# A helical minibinder against a Pseudomonadota pseudouridine synthase

The starting design was a 92-residue helical minibinder that lay against a pseudouridine synthase from Pseudomonadota, mainly through helix 2. All structures and binding outcomes here were computed, and none was measured.

Target sequence: MKSTPSPKPQTKPMSRPAKTKIPVAPAVRLETIGPEEAGQRLDNYLLRWAKGVPKSHVYRIIRSGEVRVNKKRAEPTTRLIEGDVVRVPPVRIAEPAQIAAANSAQTQSRAQGFSDKMPILFEDEALLIVDKPPGLAVHGGSGIALGVIETLRITRPELNFLELVHRLDRDTSGVLMLAKKRSALVEMHRQIREGHTDKRYYLLAHGAIDAGPGTMQLKFPLHKYLLPNGERRVRVDPEGLPSHTALRLVKKLQQGDVAISFAEAQLKTGRTHQIRVHLQKLGHAILGDDKYGFEDADKRIKSKRLYLHAHLAGFTHPRTGEKMRIESPLPAEFAAMMQSFEQ

Starting design: MTREEMRERKEKLYKEFLDLAEEGLRVIKDSKDLMMAQDMIFDILELFQSAYILYEAKDDEITDKQFEKVLNVLEEEIDELEELIEKFEEEQ

Binder residues are numbered up to 92, and higher numbers belong to the target. On helix 2, F42 packed against the target's L164–R167 stretch, while D39, D43 and E46 formed salt bridges with R167. L45, F48, Q49 and Y52 ran along the target helix bearing H189 and R193. Helix 3 met the loop around L241. Each mutant was compared with its parent, the best design up to that point.

## Helix 2 and the surface around R167 and R271

The first mutant combined D39→F, D43→H, Q49→F and E80→A, and was predicted to bind worse than the parent. It had no reliable placement on the target. D39 and D43 had paired with R167, Q49 had hydrogen-bonded to the backbone of I192 and G270, and E80 had rested on L241. Losing so much polar pairing probably hurt, though no single replacement could be blamed.

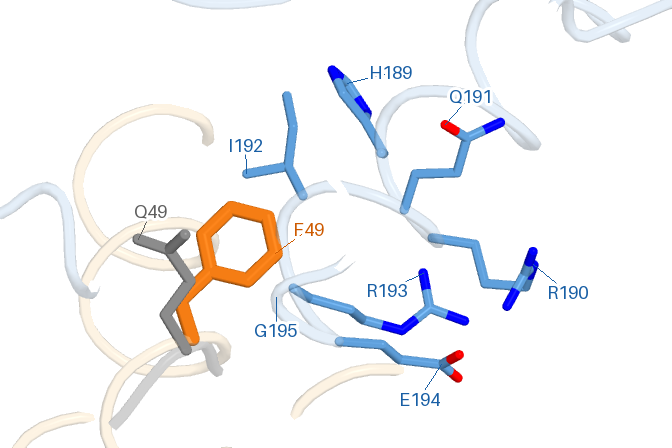
Q49→F overlaid on the parent's pose near target I192, R193 and E194, with the old side chain gray, the new one orange and target residues blue. The close-ups each come from a single predicted structure, whose polar contacts are dashed; the discussion ignores those that don't recur across predictions.

With F42→H alone, predicted affinity fell. Phenylalanine had packed on L164, V165, H166 and R167, whereas the histidine mutant found no dependable pose. A smaller, more polar ring presumably suited this patch less well.

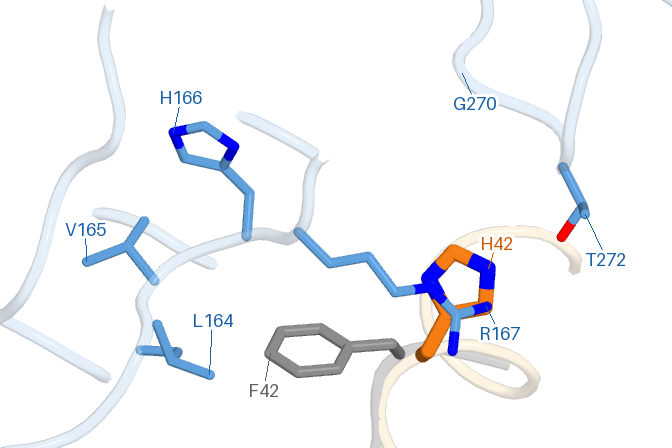
F42→H overlaid on the parent's pose, beside target L164, V165, H166 and R167.

Relative to the parent, L45→I with Q49→F was predicted to bind worse, and its position was uncertain. L45 had lain against H189, and a β-branched isoleucine might fit there differently. Phenylalanine at 49 could not make glutamine's hydrogen bonds to the target backbone. Either could have caused the loss.

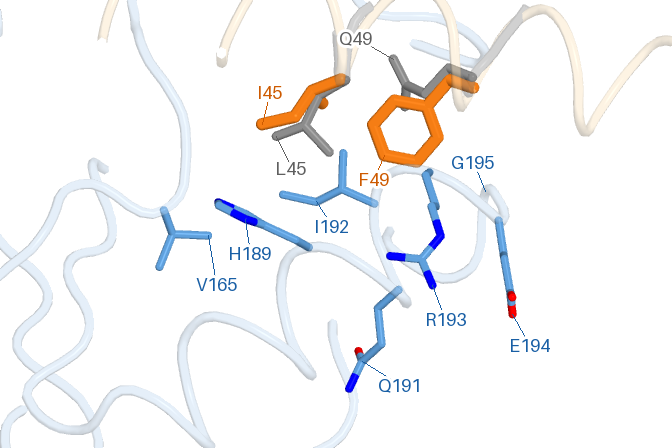
L45→I and Q49→F overlaid on the parent's pose, near target H189, I192 and R193.

For E77→K, modelled binding deteriorated, again without a settled pose. E77 had packed on L241 and formed a salt bridge with R271. Lysine would put a positive charge beside that arginine, a plausible source of repulsion. The starting design remained the parent.

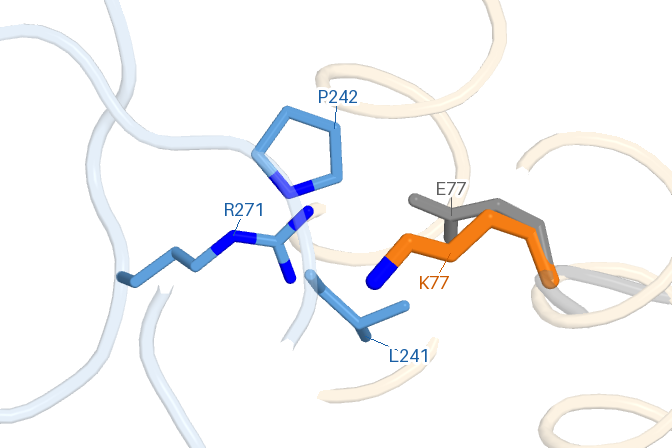
E77→K overlaid on the parent's pose, with target L241, P242 and R271.

## The E163 and H189 side

The I41→R mutant came out ahead in predicted affinity and became the parent. Isoleucine had only grazed H189. Arginine packed against it, formed a salt bridge with E163 and hydrogen-bonded to the backbone of L164, while L45 gained packing on I192 and R193. A long side chain with a charged tip apparently reached partners that isoleucine could not.

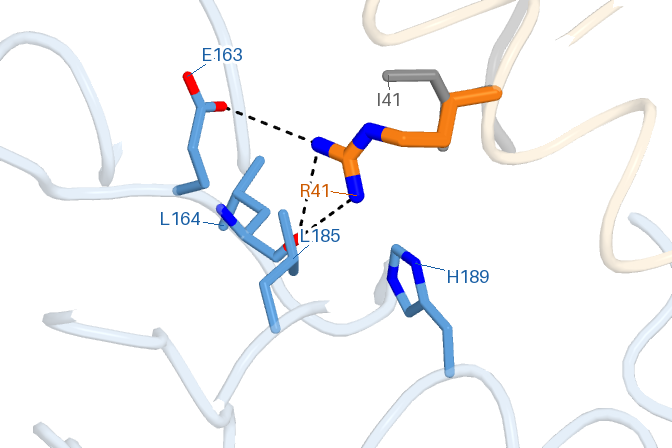
I41→R among target E163, L164, L185 and H189.

Q38→S was computed to bind far more strongly than the parent and was kept. Glutamine had by then been making only glancing contact with I149, R153, E163 and L164, and serine just brushed H139. R41 gained packing on L185, but L45 lost R193 and E46 lost its salt bridge to R167. These contacts did not explain so large a gain, though the smaller residue may have let the helix sit more comfortably.

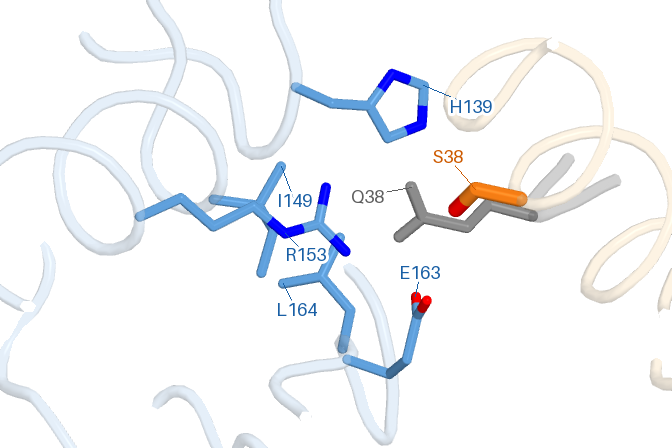
Q38→S with target H139, I149, R153, E163 and L164.

Pairing R41→I with F48→V gave a far worse prediction, with no credible pose. The reversion removed arginine's links to E163, L164, L185 and H189, and valine shortened a side chain that had packed on R193. The loss agreed with the earlier benefit of arginine, but the share due to valine was unknown.

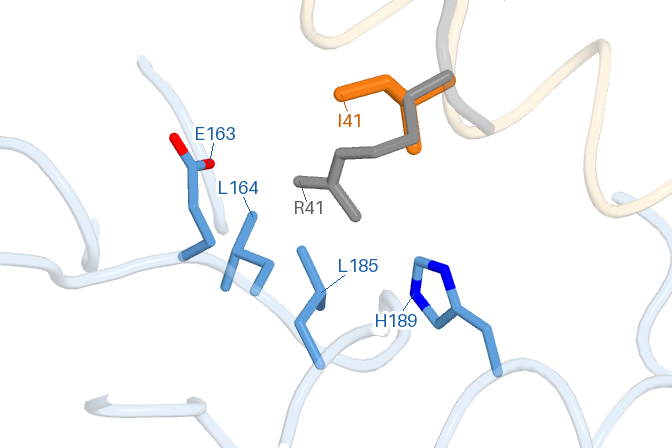
R41→I overlaid on the parent's pose, beside target E163, L164, L185 and H189.

## The G140 loop and the R193 edge

Once M35→K and Y52→F were in the sequence, expected affinity was higher, and both were carried forward. Lysine kept methionine's packing on G140 and G141 and added H139. Phenylalanine lay on E194 just as tyrosine had, and S50 gained contact with P242. The wider reach of lysine may have helped, but it was not tested alone.

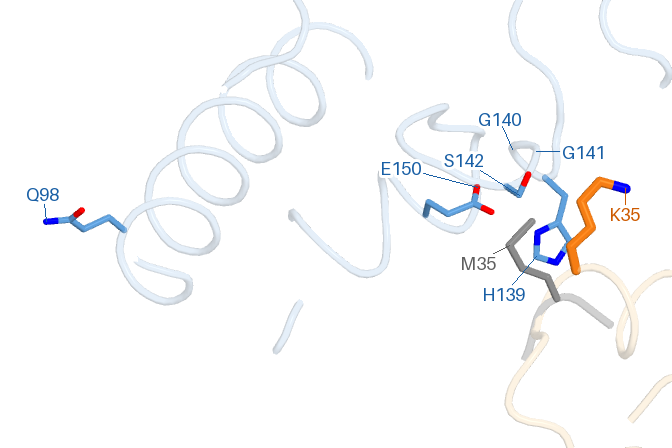
M35→K beside target H139, G140 and G141.

The mutant carrying D39→Q, F48→S, F52→Y and E76→Q was predicted to bind better still, and became the parent. Q39 held R167 through a hydrogen bond in place of a salt bridge. S48 still touched R193, Y52 stayed on E194, and position 76 had no lasting contact before or after.

Elsewhere, K35 traded packing on G140 for a hydrogen bond to its backbone, L45 packed on I192 and I53 on P242. R41 lost a hydrogen bond to H189, and L47 left L241. No clear cause emerged, but neither the acid at 39 nor the ring at 48 appeared essential.

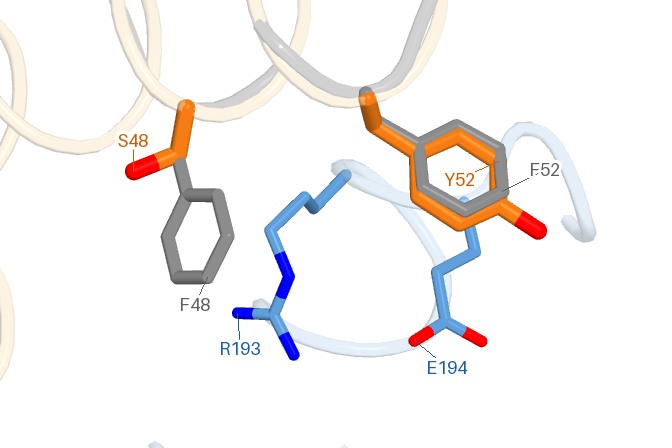
F48→S and F52→Y near target R193 and E194, with the old binder overlaid on the new pose.

## The central groove and the L241 loop

With E46→R, L47→R, K69→R and E91→G, predicted binding deteriorated sharply and no trustworthy pose remained. E46 had formed a salt bridge with K224 and contacted L241 and R271. L47 had skimmed L241, K69 had paired with E239, and E91 had no regular partner. Arginines at 46 and 47 would bring positive charge to an already basic surface, the likeliest explanation among these replacements.

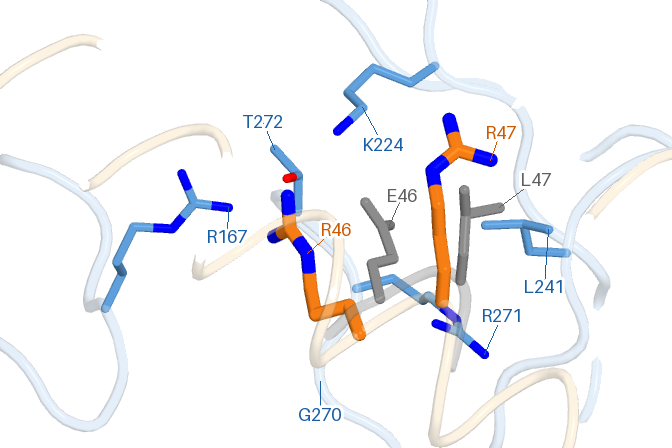
E46→R and L47→R overlaid on the parent's pose, near target R167, K224, L241 and R271.

The combination of F42→Y, D43→N, L47→I and E91→D came out far behind the parent in computed affinity, and took a different pose in the model. Y42 had left the L164–R167 patch to pack on H139 and R232, hydrogen-bonding to the latter. N43 lacked aspartate's salt bridge to K224, I47 lost a faint contact with L241, and position 91 stayed uninvolved. As with histidine, a polar group at 42 may have been unwelcome, although the lost charge at 43 could also have mattered.

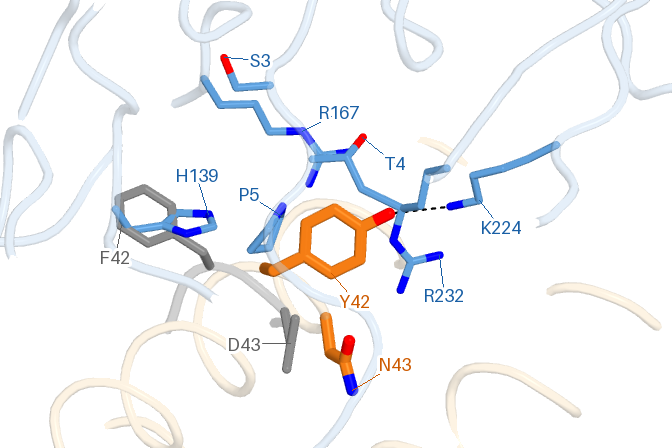
F42→Y and D43→N with target H139, R167, K224 and R232, the old binder overlaid on the new pose.

Together, K29→D, F42→L, S50→F and E77→I were predicted to bind more strongly, and all were kept. D29 turned a packing contact with R182 into a salt bridge. L42 retained L164, H166 and R167, suggesting that a nonpolar side chain mattered more there than a ring. F50 covered L241, P242, T269 and R271, where serine had reached only P242. I77 packed on L241, which glutamate had by then scarcely touched.

The pose shifted, bringing L34 onto R153 and letting K35 hydrogen-bond to the G141 backbone. S38 switched its hydrogen bond from H139 to E163, while Q39 lost its bond to R167 and L45 left R193. Better charge matching and broader nonpolar packing were both plausible contributors.

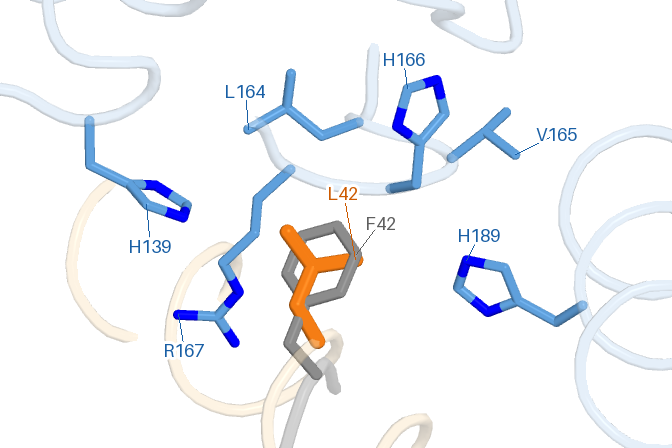
F42→L against target L164, V165, H166 and R167.

## Flanking and outlying positions

K35→T, R41→Y, L45→Q and E90→Q together were expected to bind worse than the parent, and shifted the modelled pose. T35 exchanged the G141 hydrogen bond for one to E150. Y41 packed on F161, E163 and L185 and hydrogen-bonded to R182, relieving a close pairing of like charges but losing H189. Q45 kept H189 and lost I192, and position 90 made no lasting contact. E46 also lost its packing on R271 and its bond to the T272 backbone, and S48 left R193. The new contacts seemingly did not make up for the looser center.

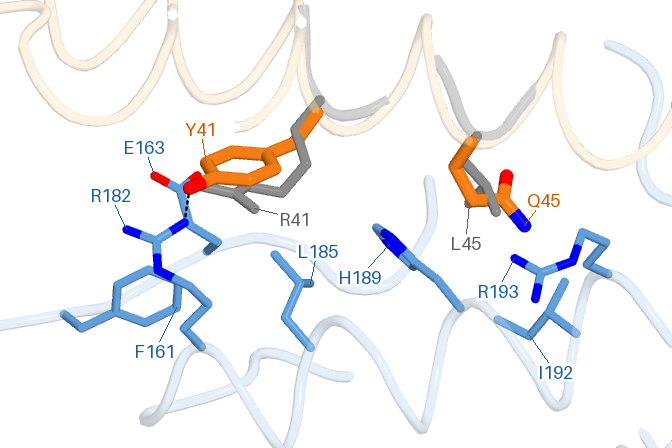
R41→Y and L45→Q near target E163, R182, L185, H189 and I192, with the old binder overlaid on the new pose.

Once D43→P, L54→F, Q76→V and E90→F were introduced, predicted affinity was far lower. Proline removed the salt bridge to R167 and would be expected to strain helix 2, making it the main suspect. F54 packed on P242 as leucine had, V76 lost a marginal contact with E239, and F90 had no steady partner. Q39 gained G141 and R41 gained E163, but the L34–R153, R41–H189 and E46–K224 contacts disappeared.

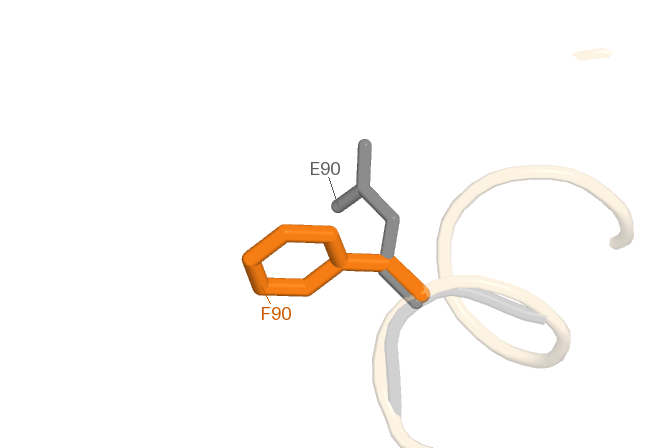
E90→F with the old binder overlaid on the new pose and no target residue close enough to draw.

V73→S was predicted to bind about the same, so the parent stayed. Valine had brushed L241, and serine brushed G240 and L241. F50 lost its packing on P242 without evident cost. Position 73 seemed too peripheral for this replacement to matter.

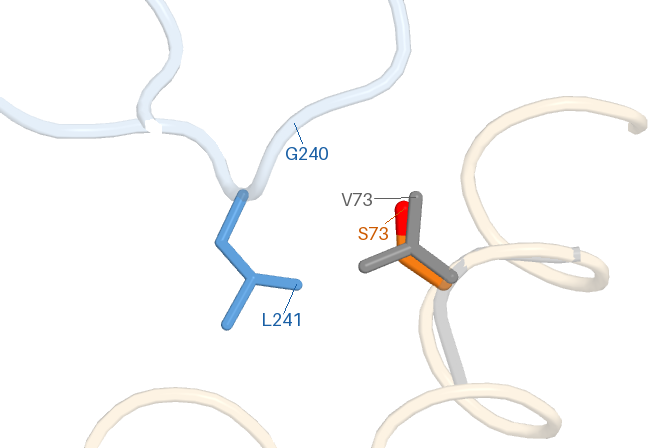
V73→S beside target G240 and L241, with the old binder overlaid on the new pose.

For M36→L, modelled binding was essentially unchanged, and the replacement was not kept. Neither side chain engaged the target consistently, and the loss of L34's packing on R153 made no apparent difference.

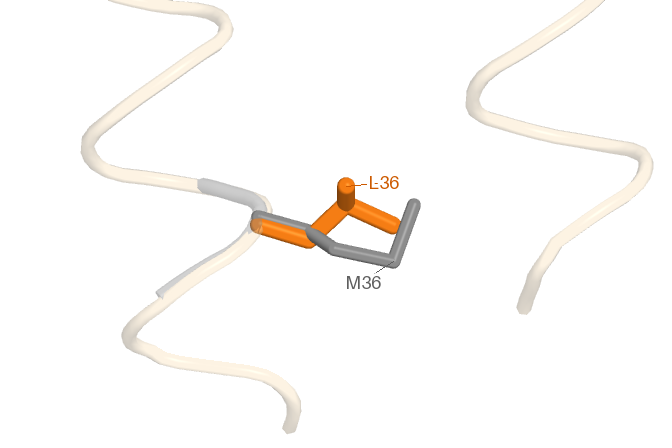
M36→L with the old binder overlaid on the new pose and no target residue near enough to show.

## The interface as a whole

The best design carried K29→D, M35→K, Q38→S, D39→Q, I41→R, F42→L, F48→S, S50→F, E76→Q and E77→I. It was predicted to bind far better than the start, with a confidently modelled interface.

Final design: MTREEMRERKEKLYKEFLDLAEEGLRVIDDSKDLKMASQMRLDILELSQFAYILYEAKDDEITDKQFEKVLNVLEQIIDELEELIEKFEEEQ

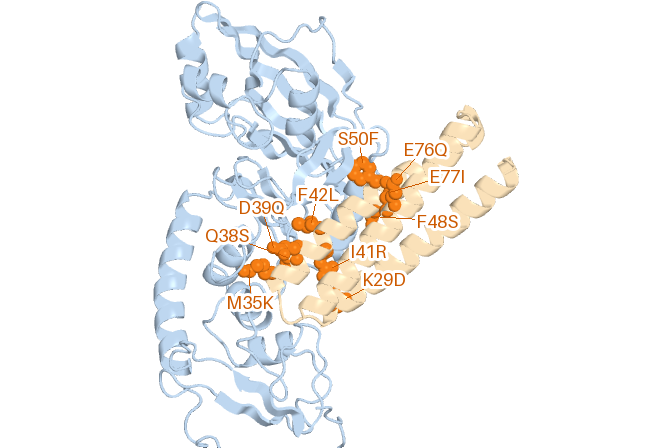
The final complex, with the target pale blue, the binder pale orange and side chains that differ from the start as orange spheres.

The predictions favored an unbroken helix 2 with a nonpolar center: leucine or phenylalanine at 42 against L164–R167, and leucine at 45 against H189 and I192. Around it they favored acids at 43 and 46, facing R167, K224 and R271, and glutamine at 49 for the backbone of I192 and G270. The clearest individual gains came from a small serine at 38 and a long arginine at 41, reaching L185 and H189. F50 and I77 on the L241 loop, D29 opposite R182 and K35 at the G140 loop were supported only in combinations. Positions 36 and 73 tolerated the replacements tried.

The predictions disfavored histidine at 42 and lysine at 77. On evidence from combined replacements only, they also argued against tyrosine at 42, phenylalanine at 49, proline at 43, and arginines at 46 and 47 facing the target's basic center.